The target was the N-terminal of MaoC-like dehydratase domain-containing protein from Virgibacillus dokdonensis. Its binding site combined helical residues, including Trp13, Arg16, Tyr17 and Ile41, with strand and loop residues such as Lys8, Pro47 and His52 to His58.

Target sequence: MRYRQQIKLTNAWIKRYAQSIGAPLQQKNNAFIAPSTMPTIFWQCFPNPPLHNCVVIHGSQQFIYSKPLVSGMVLDCELTLVKRKKLDTYTFFVFELTCKYNNCICVVSTITLKQVGVSTEVKSNK

Starting nanobody (VHH): QVQLQESGGGLVQAGGSLRLSCAASEHTSSIDKVGWFRQAPGKEREFVAAILEFAELTYYADSVKGRFTISRDNAKRTQYLQMSSLKPEDTAVYYCAAWEFDYSSGIYRFNGYWGQGTQVTVSS

Predicted complex (target, then binder):
Amino acid sequence: MRYRQQIKLTNAWIKRYAQSIGAPLQQKNNAFIAPSTMPTIFWQCFPNPPLHNCVVIHGSQQFIYSKPLVSGMVLDCELTLVKRKKLDTYTFFVFELTCKYNNCICVVSTITLKQVGVSTEVKSNK
Amino acid sequence: QVQLQESGGGLVQAGGSLRLSCAASEHTSSIDKVGWFRQAPGKEREFVAAILEFAELTYYADSVKGRFTISRDNAKRTQYLQMSSLKPEDTAVYYCAAWEFDYSSGIYRFNGYWGQGTQVTVSS
């Protein structure tokens, strides 16, 4: 199961993410450098992840960088479901995220997410 | 806290148009994502459209692409779903939604706010 999306790295988004994690904002040549953990949040950009209406807890992640991510890049990203395993109170998902700029891989990320079980399938209006 | 209220639903003939509105009860300057979902009887709630504010990304489900347009008022308290070329399979309760992302504890979570829903019925 594969999902594709173009993801634009805006100045505002890098600033928002860096502020959220308490990281200093790094800049080179009038472009902000995305904190190395930022691909963690890219899965939210995909239209049909099975997790939109669930509480999701980040489990773990791994990043392999070939090129830093900087503001102004438009990345061609592919999210692949590598593993799905249902446990007693959680469903584990392992995704592989590949982000390319100008046909060259910048980062490959392995992301583990935990979906809390049936009690997290919220259908109520609040 | 934040409450979302949908309006603009109703009965419409196939091929017609409707515009749904979603108003927030308070200022929501920390909202990272806004969107619309729908749920037909006996089906799971499905994604329709979203705006991811800081990424400047607007995207749609394949089933509505080219027919529906999500937008947001510059005042940032109202979002809209313009629906055109409506089909009977678009019949559903439509929910507006807004999310803020919480990274502060090292636990990555979505905090979502949902409206009560508005019925859209498309007759043939």

All structures and effects on binding were computed, and none was measured. Numbering was sequential along each chain. Replacements were always in the binder, and each round was compared with the parent, the best design so far.

## Round 1

The first replacements were p.Phe54Leu in CDR2 and p.Phe110Ser in CDR3. Phe54 had lain against target Ala12, Trp13 and Arg16, with a backbone hydrogen bond to Thr10; Phe110 had no stable contact.

Predicted affinity increased, and this became the parent. In a shifted pose, Leu54 kept all but the Ala12 contact, while Ser110 made no lasting contact. A smaller hydrophobic residue apparently sufficed at 54, but neither replacement could be credited alone.

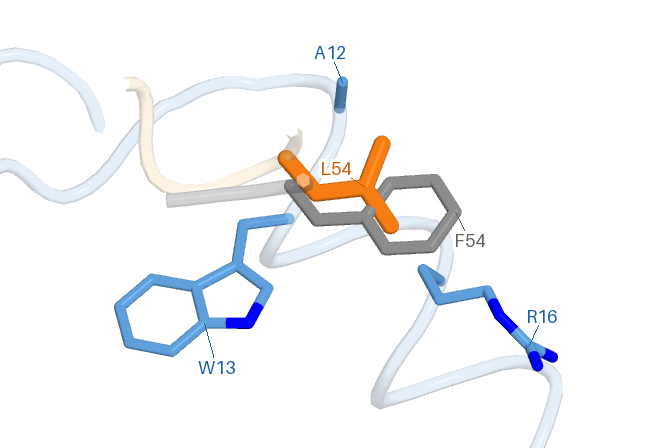
Binder p.Phe54Leu beside target Ala12, Trp13 and Arg16, with the old side chain gray, the new orange and target residues blue. The close-ups each come from a single predicted structure, whose polar contacts are dashed; the description keeps to bonds found in a majority of the models.

## Round 2

In CDR2, p.Leu57Gln accompanied p.Tyr59Asn. Leu57 had touched target Gln5 and Cys45, while Tyr59 covered Cys45 to Pro47 and hydrogen-bonded to the Gln44 backbone.

Predicted affinity was essentially unchanged, so the parent stayed. Gln57 kept its contacts and added a hydrogen bond to the Cys45 backbone; Asn59 bonded to Gln5 and still touched Pro47. New polar contacts may have offset the lost ring.

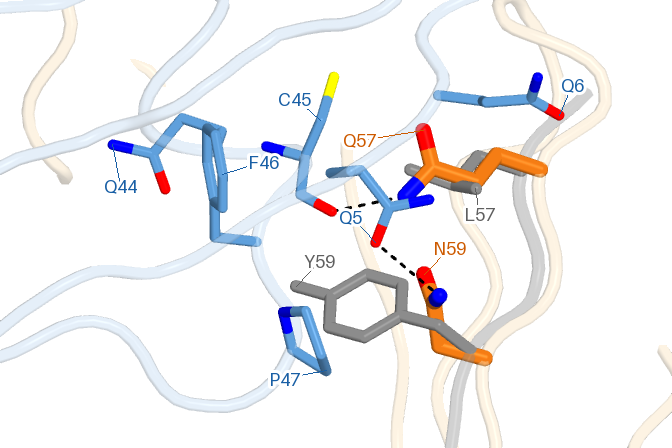
Binder p.Tyr59Asn and p.Leu57Gln with target Gln5, Gln6 and Gln44 to Pro47.

## Round 3

This round paired p.Glu56Arg in CDR2 with p.Ser105Ala in CDR3. Glu56 had formed a salt bridge with target Lys8 and touched Thr10, and Ser105 had rested on His58.

The variant ranked far lower and was dropped. Arg56 put a positive charge near Lys8, Ala105 only grazed His58, and binder Asp32 lost its salt bridge to target Arg16 as the pose moved. Charge repulsion plausibly contributed.

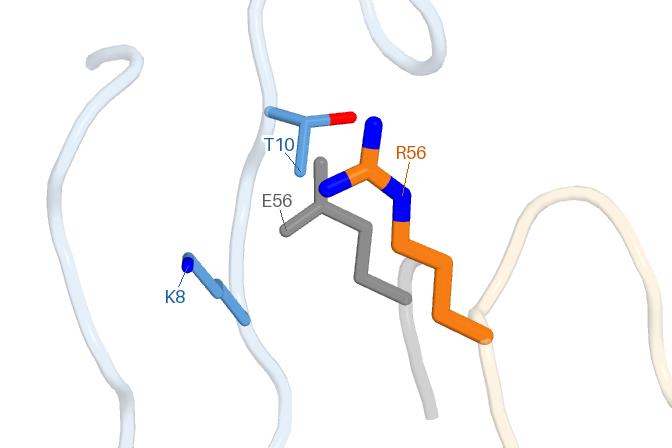
Binder p.Glu56Arg near target Lys8 and Thr10.

## Round 4

Next came p.Leu54Ile and p.Glu56Lys. Leu54 had contacted target Thr10, Trp13 and Arg16, and Glu56 had paired with Lys8.

The design ranked about level with the parent, which was retained. Ile54 preserved those contacts and added Ala12, while Lys56 merely brushed Thr10. The salt bridge therefore seemed dispensable in this shifted pose, perhaps because lysine avoided the close approach to Lys8 that arginine had made.

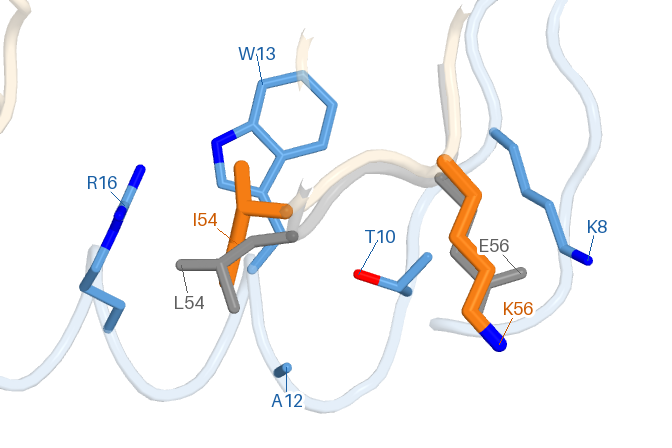
Binder p.Leu54Ile and p.Glu56Lys with target Lys8, Thr10, Ala12, Trp13 and Arg16.

## Round 5

Here p.Tyr59Pro joined p.Ser105Ala. Tyr59 had spanned target Gln44 to Pro47, and Ser105 had touched His58.

The pair was computed to be unfavorable and was discarded. Pro59 reached only Pro47, and Ala105 had no persistent contact. Unlike asparagine, proline offered no substitute hydrogen bond and may have strained the backbone, though the alanine could also have mattered.

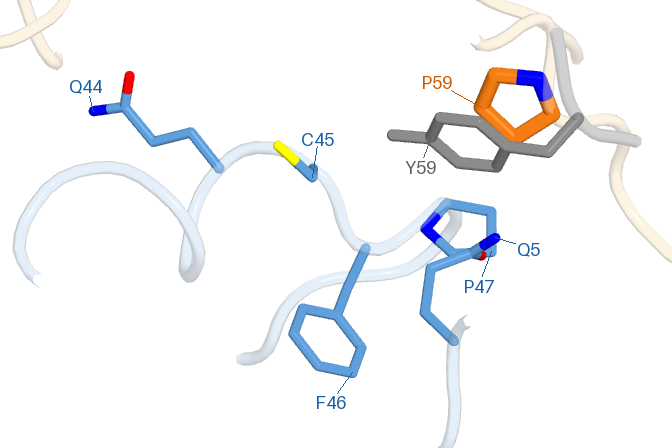
Binder p.Tyr59Pro beside target Gln5 and Gln44 to Pro47.

## Round 6

Two CDR2 leucines were changed by p.Leu52Arg and p.Leu54Arg. Leu52 had sat against target Cys45, and Leu54 against Trp13 and Arg16.

The calculation strongly disfavored the variant, and the parent stood. No reliable pose emerged, so new contacts could not be assigned. Two long cations probably suited this partly hydrophobic surface poorly, especially beside Arg16.

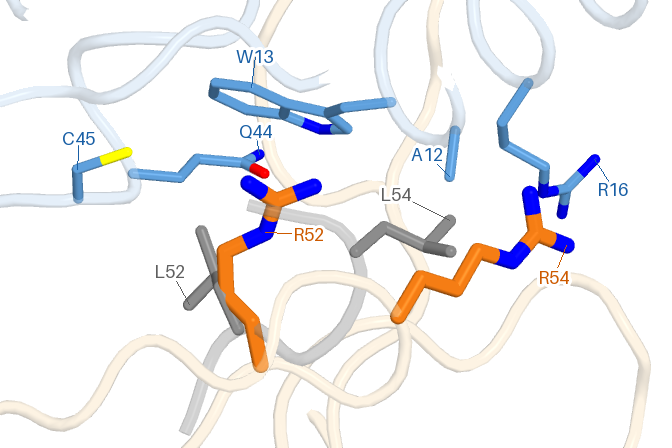
Binder p.Leu54Arg and p.Leu52Arg laid onto the parent's pose, near target Trp13, Arg16, Gln44 and Cys45.

## Round 7

CDR1 received p.Ser30Tyr and CDR3 p.Tyr103Leu. Ser30 had skimmed target Arg16, while Tyr103 had nestled among Arg16, Tyr17, Ser20 and Ile41.

Predicted affinity was much lower, and neither was kept. Tyr30 reached Arg16, but Leu103 was left with slight contact to Ser20, and binder Asp32 lost its salt bridge. Leucine likely could not replace the broad aromatic face.

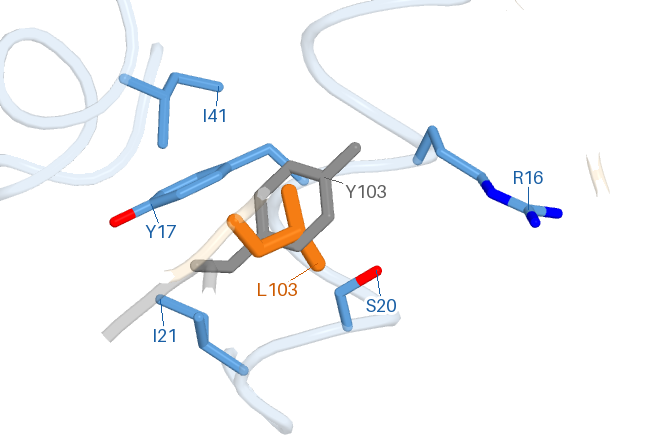
Binder p.Tyr103Leu with target Arg16, Tyr17, Ser20, Ile21 and Ile41.

## Round 8

Both p.Phe101Trp and p.Asn111Asp lay in CDR3. Phe101 had touched target Gln44, and Asn111 had only just reached Cys54 and Val55.

This design ranked higher and became the parent. Trp101 lay against Arg16, Tyr17 and Ile41 and hydrogen-bonded to Ser20, taking over much of the surface that binder Tyr103 had covered. Asp111 made no stable contact. The larger ring and its hydrogen-bond donor were a plausible, though not isolated, cause.

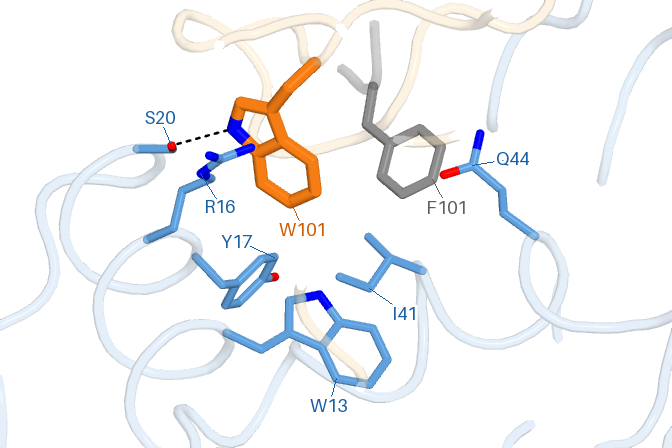
Binder p.Phe101Trp among target Arg16, Tyr17, Ser20, Ile41 and Gln44.

## Round 9

The replacements were p.Leu54Val and, in CDR3, p.Gly106Pro. Leu54 now contacted target Thr10, Ala12, Trp13 and Arg16; Gly106 lightly touched Tyr17, Ser20, Ile21 and Ile41.

Predicted affinity decreased sharply, leaving the parent in place. Val54 retained only Thr10 and Trp13. Pro106 met Thr40 and formed a backbone hydrogen bond to Gln44 in a shifted pose. Valine may have been too short, or proline too rigid for the loop.

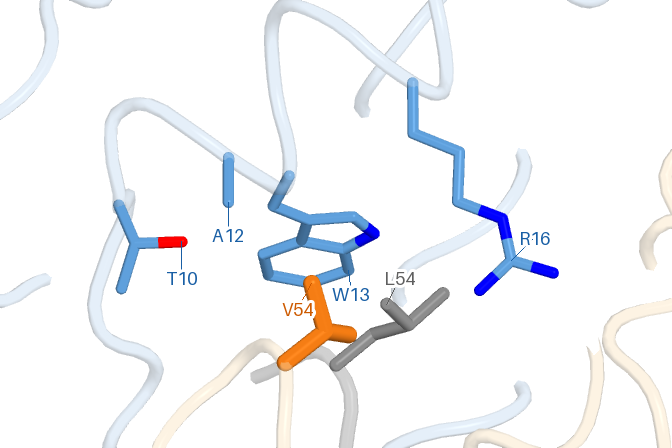
Binder p.Leu54Val beside target Thr10, Ala12, Trp13 and Arg16.

## Round 10

The same positions received p.Leu54Gln and p.Gly106Ala. Leu54 had bonded to target Thr10 and covered Ala12, Trp13 and Arg16, with Gly106 loosely beside Tyr17 and Ile41.

The calculation heavily disfavored this pair, which was set aside. Gln54 lost Thr10 and Ala12, Ala106 grazed Ile57 and His58, and binder Trp101 left Arg16, Tyr17 and Ser20. Polarity at 54 or lost glycine flexibility could have been responsible.

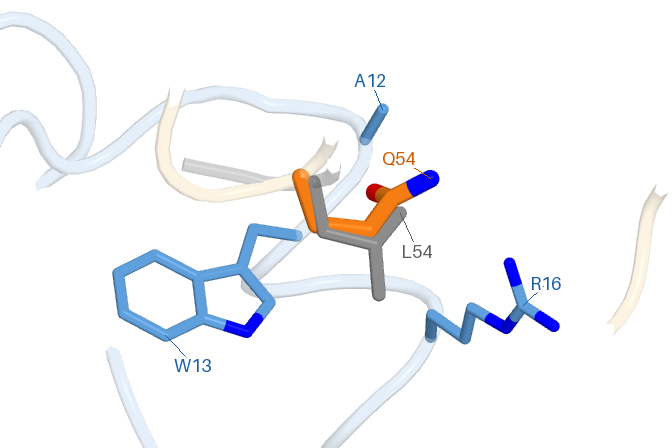
Binder p.Leu54Gln with target Ala12, Trp13 and Arg16.

## Round 11

This round combined p.Leu57Thr with p.Gly112Gln in CDR3. Leu57 had rested on target Gln5 and Cys45, whereas Gly112 had no lasting contact.

The result ranked far below the parent and was not carried forward. Thr57 made only faint contact with Gln6 and Lys8, and Gln112 found no partner. Since glutamine had been tolerated at 57, threonine's short, branched shape was a likelier problem than its polarity; losing the glycine may also have altered CDR3.

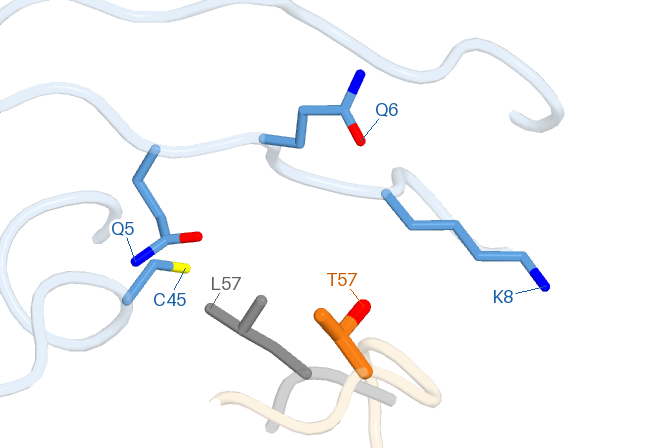
Binder p.Leu57Thr near target Gln5, Gln6, Lys8 and Cys45.

## Round 12

Two CDR3 tryptophans were changed by p.Trp99His and p.Trp101Tyr. Trp99 had no stable target contact, while Trp101 had engaged target Arg16, Tyr17, Ser20 and Ile41.

Predicted affinity was higher, making this the parent. The pose shifted, and Tyr101 lay against Ile41, Trp43, Gln44 and His58, hydrogen-bonding to Trp43 and His58. Binder Tyr103 regained target Tyr17 and bonded to Trp13. The two tyrosines seemingly shared the surface better, although His99, still without a contact, may have helped indirectly.

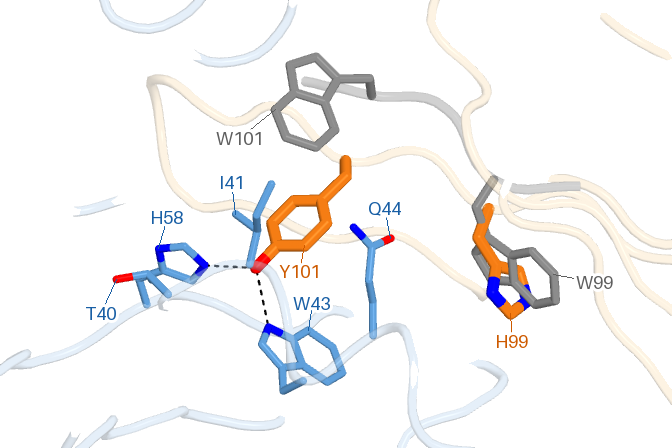
Binder p.Trp101Tyr and p.Trp99His, with the old binder laid onto the new pose, near target Ile41, Trp43, Gln44 and His58.

## Round 13

Here p.Leu57Ile came with p.Ser110Asp. Leu57 had touched target Gln5 and Cys45; Ser110 now touched His52 and hydrogen-bonded to the backbones of Asn53 and Cys54.

The pair was computed to be very unfavorable and was dropped. Ile57 lost Gln5, while Asp110 lost His52 and some of the hydrogen bonds. Aspartate probably could not mimic the serine hydroxyl, and isoleucine, like threonine, branched close to the backbone at 57.

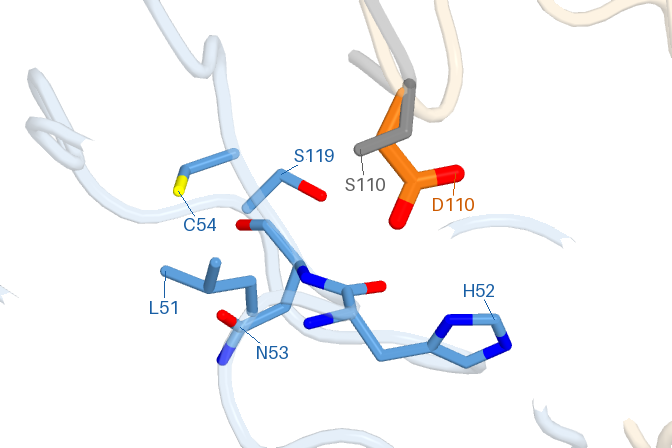
Binder p.Ser110Asp beside target Leu51 to Cys54.

## Round 14

The replacements were p.Leu54Phe and, in CDR3, p.Tyr108Phe. Leu54 had contacted target Thr10, Ala12, Trp13 and Arg16. Tyr108 had lain against Trp43 and Val56, pairing backbones with the latter.

Predicted affinity held roughly steady, and the parent remained. Phe54 lost only Ala12, and Phe108 kept every contact. The hydroxyl at 108 appeared unnecessary, and leucine showed no clear advantage over phenylalanine at 54.

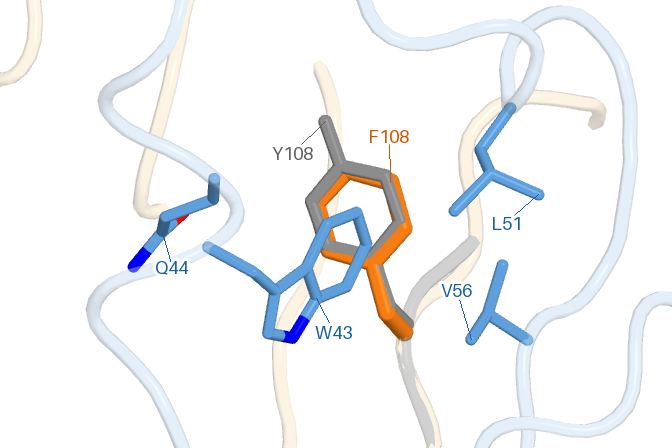
Binder p.Tyr108Phe with target Trp43, Gln44, Leu51 and Val56.

## Round 15

In CDR3, p.Tyr103Leu accompanied p.Ser110Ala. Tyr103 had bonded to target Trp13 and touched Arg16, Tyr17, Ser20 and Ile41, while Ser110 had engaged His52 to Cys54.

The variant ranked much lower and was discarded. Leu103 touched Tyr17, Ser20 and Ile21, and Ala110 only Cys54. Both lost their hydrogen bonds, as did binder Tyr101 in the shifted pose. Removing two hydroxyls and a ring probably loosened CDR3.

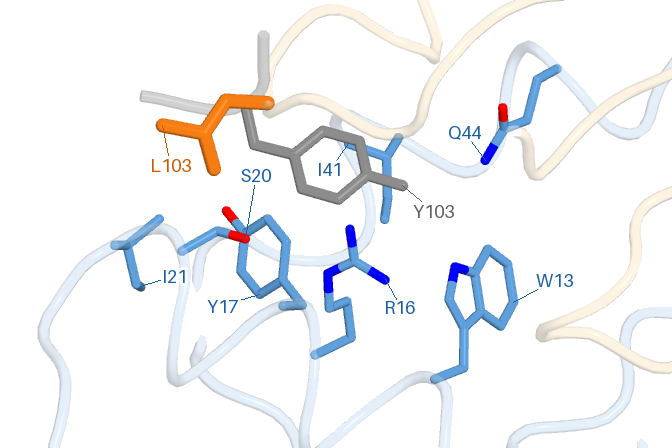
Binder p.Tyr103Leu among target Trp13, Arg16, Tyr17, Ser20, Ile21 and Ile41.

## Final design and target preferences

The design from round 12 was the best overall, ranking far higher than the start, with a confidently predicted interface. It carried p.Phe54Leu, p.Trp99His, p.Phe101Tyr, p.Phe110Ser and p.Asn111Asp.

Final sequence: QVQLQESGGGLVQAGGSLRLSCAASEHTSSIDKVGWFRQAPGKEREFVAAILELAELTYYADSVKGRFTISRDNAKRTQYLQMSSLKPEDTAVYYCAAHEYDYSSGIYRSDGYWGQGTQVTVSS

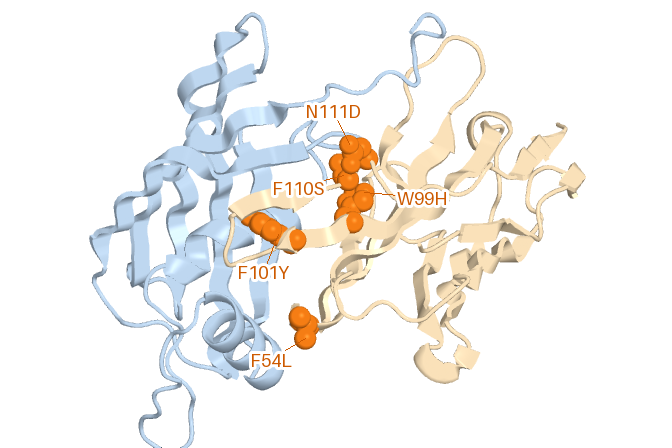
The final complex, with the target pale blue, the binder pale orange and side chains differing from the start as orange spheres.

Because replacements came in pairs, single-position preferences remained inferences. In CDR3, the predictions favored tyrosine at 101, bonding to target Trp43 and His58, and at 103, covering the helix from Trp13 to Ser20. They also favored serine at 110 against the target's Asn53 and Cys54 backbone, an aromatic ring at 108 and glycine at 106.

In CDR2, they favored a sizeable hydrophobic residue at 54 (leucine, isoleucine or phenylalanine) against target Trp13 and Arg16. Leu57 and Tyr59 suited the surface around target Cys45, although glutamine and asparagine together did about as well. Glu56 complemented target Lys8 without appearing essential.

Disfavored designs carried arginine at binder 52, 54 or 56, valine or glutamine at 54, threonine or isoleucine at 57, proline at 59, leucine at 103, or replacements of Gly106 or Ser110.